Side-chain swaps in a nanobody designed against aspartate 1-decarboxylase

Target, aspartate 1-decarboxylase: MNISLLRTKIHRATVTGADLNYEGSVSICPDLIKASGLLMNERVDIYNCNNGARFSTYVIKGKKGEICLNGAAARHVQKGDLVIICSYCGLSMDEAKKHEPTVVFVNAKNKVTEKRKEDRKNNK

Starting nanobody, numbered sequentially along the chain: QVKLEESGGGSVQAGGSLRLSCAASGHISRIYDMGWFRQVPGKEREGVARIVIIDSSAWYADSVRDRFTISQDNAKNTVYLQMNSLKLEDTAIYYCTLDLLILAISPGESLVWGQGTQVTVSS

Modelled complex:
């Protein structure tokens, strides 16, 4: 039996743009892609902290400091909104017991301030 | 639990300056960021400025960039908004906000709002 667990999360990144005239995607700063371990075209769920919208899209490479929602996703955000960008993975029960999701924290310029693994065994 | 106390609002002539303060008190967990929204009656609230507590990095709306400066005093859990070169369109109710550093199930559930302070800019 496989269950879905958080694989990686970018916590409260700042939206730098919204482009209705482009294919649906999220353009993500290369440093955040590297820190989070997100892959090109990986499906992500995005939660808008400002308005409560939750939607899915896929990752493309953006410019330094960029978080841009493209296509239909652009209707869910405004520049300056805070978003959480999550990816999930399917794991067996044995794999799930050992799994530690990656969490990336950023500053107001979308620069990494902290990267950690969330260890469920140590979270009491 | 957590209480935000805003001060420093009031009336000023265009081109003038005001400094808003927001102090957090009560049962406070670790703070992630603090900031300011504003609202003109009958319109939606808009973000003005935000500061991330760990490194003082700041975000500003385009309409206030280079005129407003957000800063913090971590020892007092207090942020300040220095508003220079004020314009008529800056007239609004200004709300302080605070977001706690927690891993909530739903984003935004940790957001605390102040009661608001009026800023009026006259010609």
């Amino acid at each position: 039996m496989n269950i879905s667990l958080l694989r990686t999360k970018i916590h409260r990144a700042t939206v730098t743009g919204a482009d209705l005239n482009y294919e649906g995607s999220v353009s993500i700063c290369p440093d955040l892609i590297k820190a989070s371990g997100l892959l090109m075209n990986e499906r992500v769920d995005i939660y808008n902290c400002n308005n409560g919208a939750r939607f899915s899209t896929y990752v493309i490479k953006g410019k330094k400091g960029e978080i841009c929602l493209n296509g239909a996703a652009a209707r869910h955000v405004q520049k300056g909104d805070l978003v959480i960008i999550c990816s999930y993975c399917g794991l067996s029960m044995d794999e799930a017991k050992k799994h530690e999701p990656t969490v990336v924290f950023v500053n107001a310029k979308n620069k990494v301030t902290e990267k950690r693994k969330e260890d469920r065994k140590n979270n009491k | 639990q957590v209480k935000l106390e805003e001060s420093g609002g009031g009336s000023v002539q265009a081109g003038g300056s005001l400094r808003l303060s927001c102090a957090a008190s009560g049962h406070i967990s670790r703070i992630y960021d603090m900031g300011w929204f504003r609202q003109v009656p009958g319109k939606e609230r808009e973000g003005v400025a935000r500061i991330v507590i760990i490194d003082s990095s700041a975000w500003y709306a385009d309409s206030v960039r280079d005129r407003f400066t957000i800063s913090q005093d971590n020892a007092k859990n207090t942020v300040y908004l220095q508003m220079n070169s004020l314009k008529l369109e800056d007239t609004a109710i200004y709300y302080c906000t605070l977001d706690l550093l927690i891993l909530a199930i739903s984003p935004g559930e940790s957001l605390v709002w102040g009661q608001g302070t009026q800023v009026t800019v006259s010609s």

All structures and binding outcomes below came from computation, with no experimental measurement.

Trial 1. The swap Y32H changed a CDR1 tyrosine that lay against target Arg12 and hydrogen-bonded to the backbone of target Val106. The variant ranked higher than the starting design and became the current lead. His32 kept the hydrogen bond and leaned on target Phe105 instead of Arg12. The smaller ring may have fitted more easily between these strand residues.

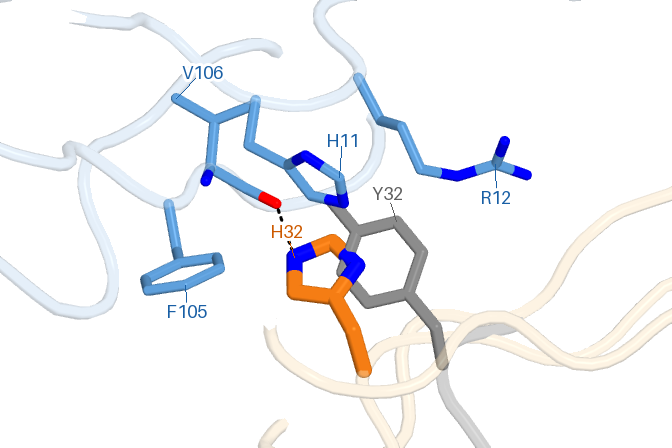
Y32H with target His11, Arg12, Phe105 and Val106; in the close-ups, the old side chain is gray, the new one orange and the target blue. Throughout, dashed lines are the polar contacts of just the one model drawn; the discussion ignores those that don't recur across predictions.

Trial 2. In CDR3, L101E replaced a leucine that rested on target Phe105. The swap was expected to enhance affinity and was carried forward. Glu101 still touched Phe105 and added a salt bridge to target Arg116, which probably outweighed the cost of approaching the like charge of target Glu114.

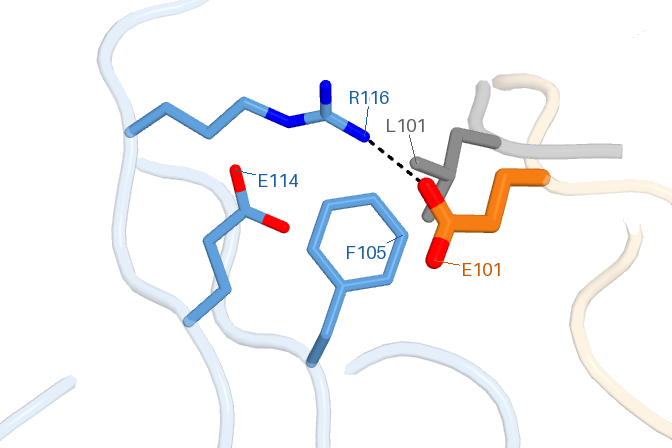
L101E with target Phe105, Glu114 and Arg116.

Trial 3. D55A shortened a CDR2 aspartate that both touched and hydrogen-bonded to target Asn107. Binding was predicted to diminish sharply, so the current lead stayed. The variant could not be placed reliably on the target. Alanine's methyl group cannot form hydrogen bonds, suggesting that the polar link to Asn107 helped anchor the loop.

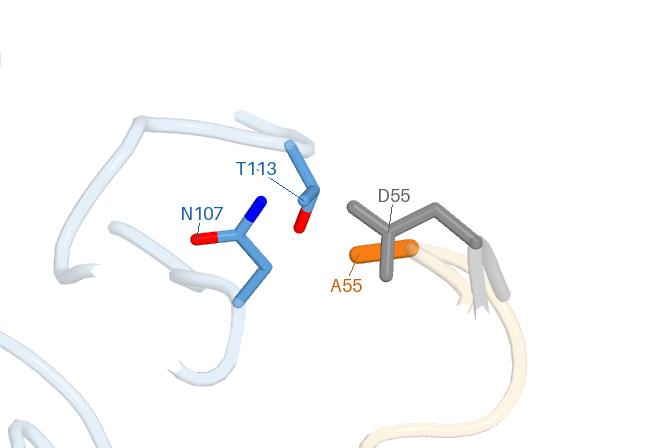
D55A, overlaid on the earlier design's pose, with target Asn107 and Thr113.

Trial 4. Nanobody Asp33, in CDR1, formed a salt bridge with target Arg12, and D33K reversed its charge. The variant ranked far lower and was dropped. No dependable binding arrangement emerged. Lysine would remove the attraction and put a positive charge near the arginine, a likely cause of the decline.

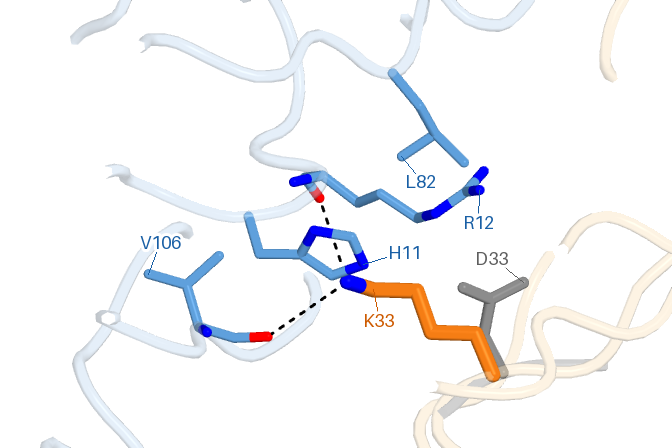
D33K with target His11, Arg12, Leu82 and Val106.

Trial 5. S57R put arginine in place of a CDR2 serine that sat against target Asn107 and hydrogen-bonded to the backbone of target Ala108. This was predicted to be very harmful and was not kept. The modelled complex became uncertain. A long, positive side chain may have been too bulky for this close approach to a target loop that also carries Lys109.

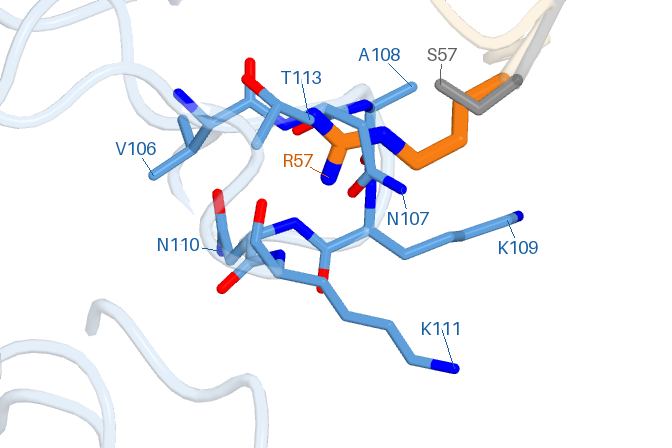
S57R, overlaid on the earlier design's pose, with the target stretch from Val106 to Lys111 and Thr113.

Trial 6. The CDR3 swap S106R replaced a serine that only grazed target Arg54. It was predicted to be harmless but brought no gain, leaving the current lead in place. Arg106 found no lasting partner on the target, so this peripheral position probably had room for a large side chain.

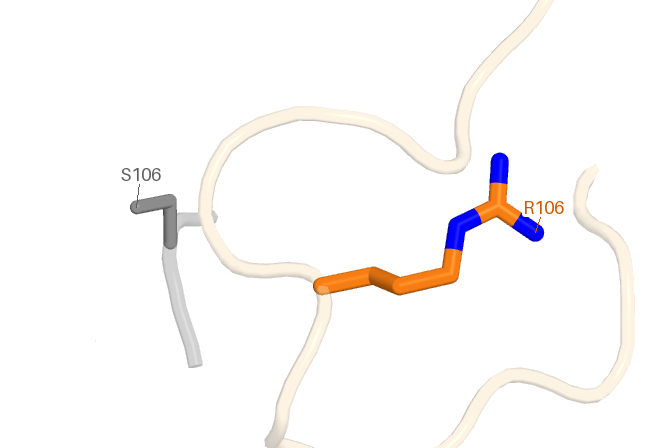
S106R, with the old nanobody overlaid on the new pose and no target residue near enough to draw.

Trial 7. D99G removed the side chain of a CDR3 aspartate that lay against target Arg12 and formed a salt bridge with it. The swap was predicted to boost binding, and the variant became the current lead. Gly99 hardly reached Arg12, but nanobody His32 now settled against that arginine, and the backbone of nanobody Leu100 gained a hydrogen bond to target His11. Glycine's small size and flexibility may have let its neighbours seat better, while nanobody Asp33 remained available to balance the arginine's charge.

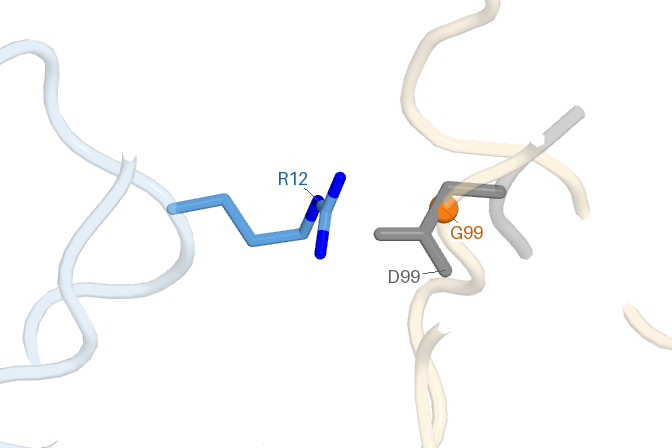
D99G with target Arg12.

Trial 8. Further along CDR3, L103G took away a leucine side chain that contacted target Glu118. A large reduction in affinity was expected, and the swap was rejected. The model gave no trustworthy placement for the nanobody. The lost contact might have mattered, but a further glycine could also have left CDR3 too flexible to hold its shape.

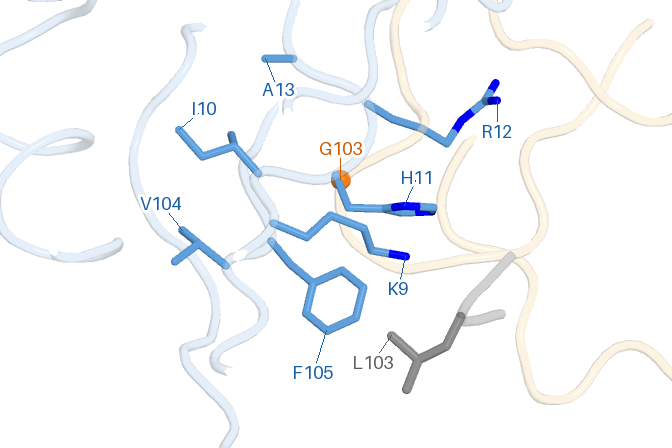
L103G, overlaid on the earlier design's pose, with target Lys9 to Ala13, Val104 and Phe105.

Trial 9. L111N changed a CDR3 leucine that made only slight contact with target Arg12 and Cys49. It was predicted to be helpful and joined the current lead. Asn111 hydrogen-bonded to Arg12 and to the backbone of Cys49, although nanobody His32 lost a contact with target His11. An amide, which can both donate and accept hydrogen bonds, apparently suited these polar groups better than a hydrocarbon side chain.

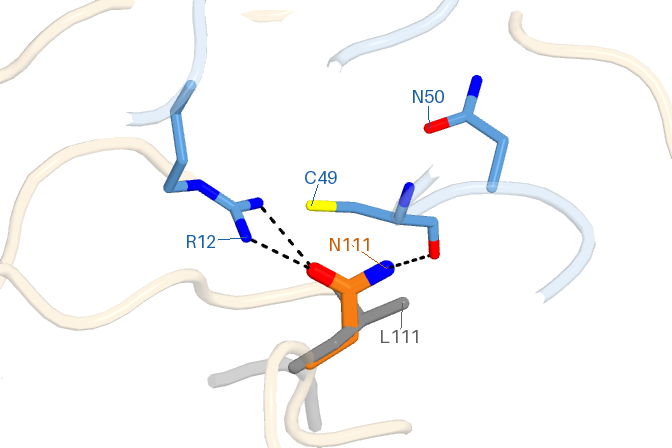
L111N with target Arg12, Cys49 and Asn50.

Trial 10. E101H replaced the CDR3 glutamate that touched target Phe105, paired with target Arg116 and sat near target Glu114. The ranking was essentially unchanged, and glutamate was retained. His101 stayed against Phe105 and hydrogen-bonded to Glu114. Elsewhere, hydrogen bonds appeared from nanobody Glu44, the Ala58 backbone and Asn111 to target Gln78, Lys109 and Asn50, respectively. Giving up the salt bridge may have been offset by these bonds and by relief of the repulsion from Glu114.

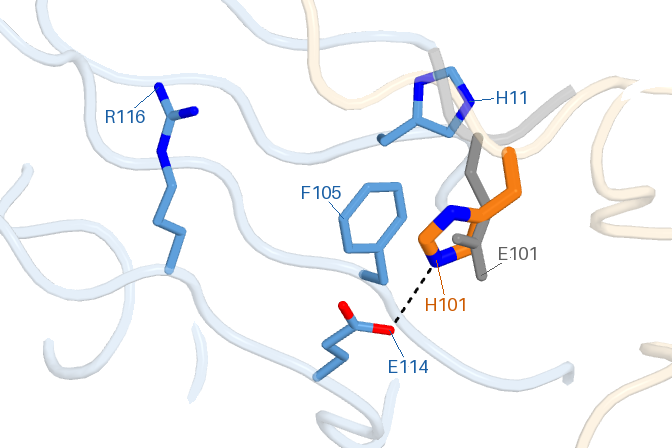
E101H with target His11, Phe105, Glu114 and Arg116.

Trial 11. L103D placed an acidic residue where the CDR3 leucine met target Glu118. Affinity was expected to stay about the same, and the current lead stood. Asp103 left Glu118 and just brushed target His11. Nanobody His32 regained its contact with His11 and the nanobody Ala58 backbone bonded to target Lys109, while nanobody Ile102 lost its backbone hydrogen bond to target Lys9. The Glu118 contact thus seemed dispensable, making loop flexibility the more plausible explanation for the glycine result in trial 8.

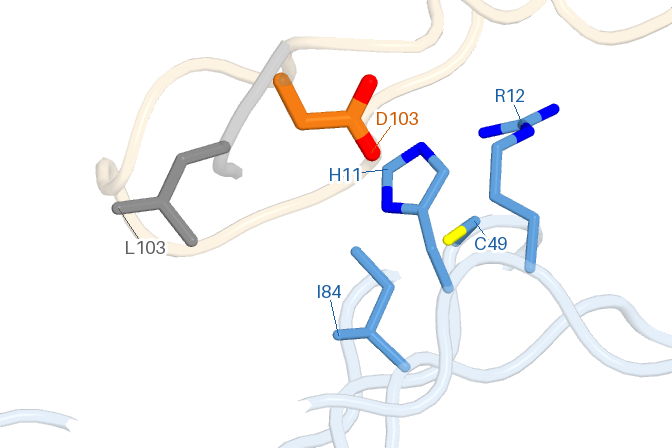
L103D, with the old nanobody overlaid on the new pose, beside target His11, Arg12, Cys49 and Ile84.

Trial 12. With E101I, isoleucine replaced the CDR3 glutamate lying by target Phe105, Glu114 and Arg116. The variant ranked far below the current lead and was set aside. The nanobody shifted on the target, Ile101 held no consistent contact, and nanobody Ser57 no longer rested on target Ala108. Glutamate had outranked leucine and histidine had matched glutamate, so this site appeared to favor a polar group able to engage one of the charged neighbours. Isoleucine's branching near the backbone may have added to the penalty.

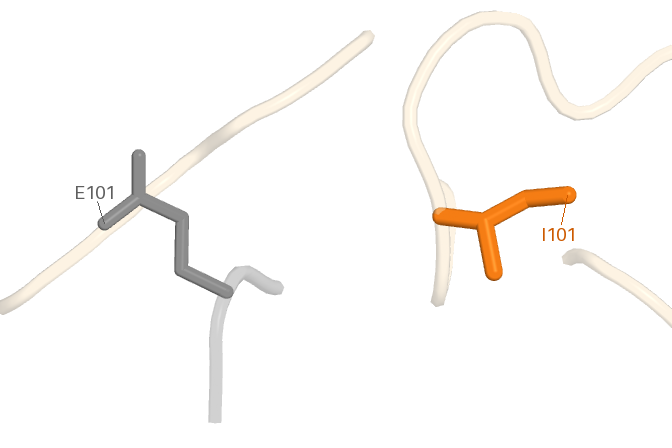
E101I, with the old nanobody overlaid on the new pose and no target residue near enough to draw.

Trial 13. H32Y restored the original CDR1 tyrosine in place of a histidine that now lay against target Arg12 and bonded to the target Val106 backbone. The swap was predicted to diminish binding, so histidine stayed. Tyr32 touched target His11, Arg12 and Phe105 and hydrogen-bonded to the backbones of His11 and Val106. Nanobody Glu44 and Asn111 also gained bonds to target Gln78 and Asn50, respectively. These richer contacts did not explain the lower rank, but the preference for histidine agreed with trial 1.

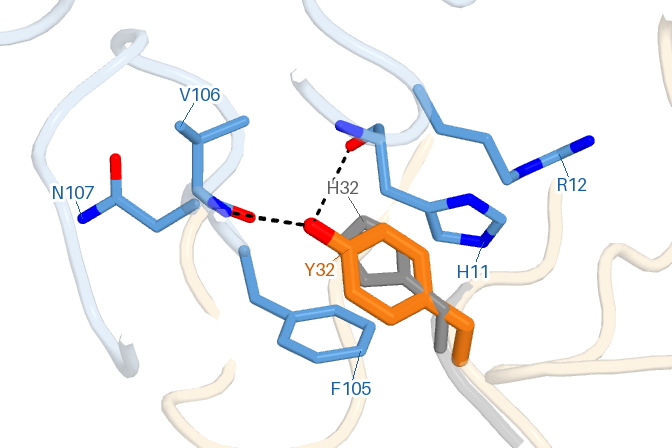
H32Y with target His11, Arg12, Phe105, Val106 and Asn107.

Trial 14. P107A exchanged a CDR3 proline that rested on target Tyr47 for alanine. The swap was predicted to be neutral and was not adopted. Ala107 made only a glancing contact with target Arg54, while the nanobody Ala58 backbone and Asn111 gained hydrogen bonds to target Lys109 and Asn50, respectively. Either the proline contributed little or these gains made up for its loss.

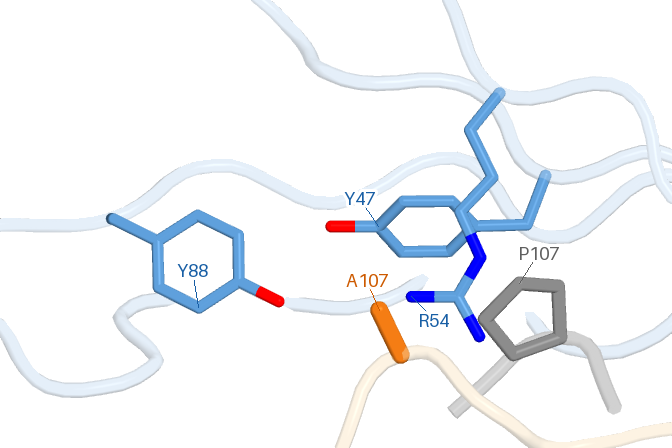
P107A, with the old nanobody overlaid on the new pose, beside target Tyr47, Arg54 and Tyr88.

Trial 15. L100V altered a CDR3 leucine whose backbone hydrogen-bonded to target His11. The variant ranked about level with the current lead, which was kept. Val100 made the same bond, as might be expected for a contact that did not involve the side chain.

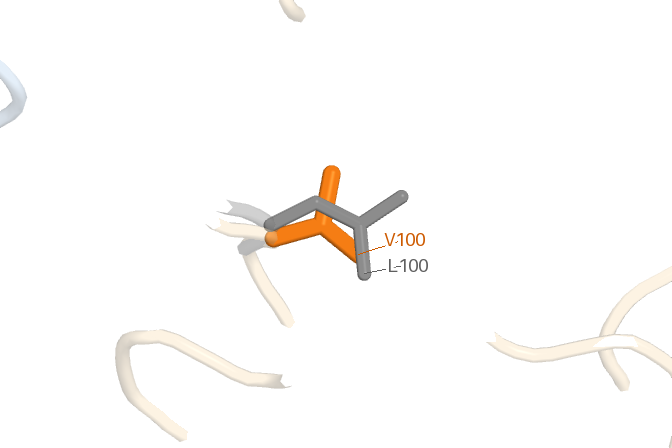
L100V, with no target residue near enough to draw.

Trial 16. At the same CDR3 position, L100P substituted proline for the leucine linked through its backbone to target His11. This was expected to reduce affinity greatly and was discarded. No well-defined complex was obtained. Proline lacks a backbone amide hydrogen and restricts the chain's geometry, and either property could have broken the bond that leucine and valine both supported.

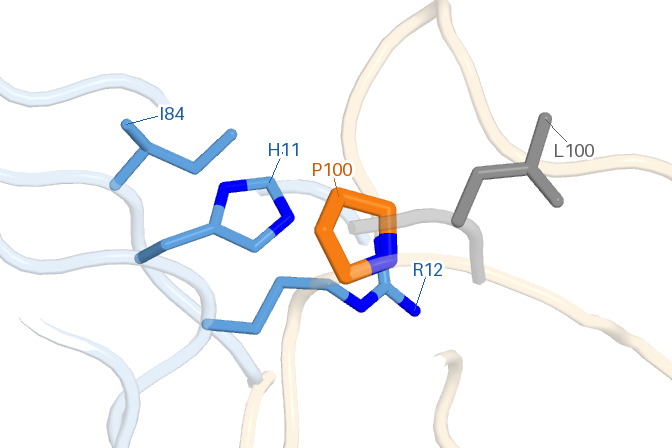
L100P, overlaid on the earlier design's pose, with target His11, Arg12 and Ile84.

The best design overall was the one from trial 9, carrying Y32H, D99G, L101E and L111N. It ranked far higher than the starting nanobody, and its interface was predicted with confidence.

Final nanobody: QVKLEESGGGSVQAGGSLRLSCAASGHISRIHDMGWFRQVPGKEREGVARIVIIDSSAWYADSVRDRFTISQDNAKNTVYLQMNSLKLEDTAIYYCTLGLEILAISPGESNVWGQGTQVTVSS

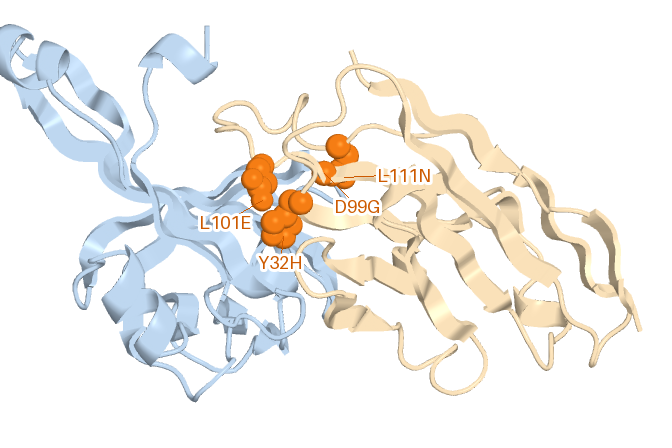
The whole final complex, with the target pale blue, the nanobody pale orange and the side chains that differ from the start as orange spheres.

Against this target, the predictions favored a mix of well-placed polar groups around Arg12. On the nanobody, that meant an acid at position 33, an amide at 111, histidine rather than tyrosine at 32, and glycine rather than another acid at 99. Position 101 did best with glutamate or histidine, which could lie on target Phe105 while reaching Arg116 or Glu114. In CDR2, the predictions favored keeping the short hydrogen-bonding side chains of Asp55 and Ser57 against target Asn107 and Ala108. Position 100 accepted leucine or valine, with its backbone bonded to target His11.

Nanobody Phe37, Arg50, Val52, Ile54 and Trp59 also touched the target in the final model but were never varied. Positions 106 and 107 tolerated the swaps tried, and 103 tolerated aspartate. The predictions argued against lysine at 33, alanine at 55, arginine at 57, proline at 100, hydrocarbon side chains at 101 and glycine at 103.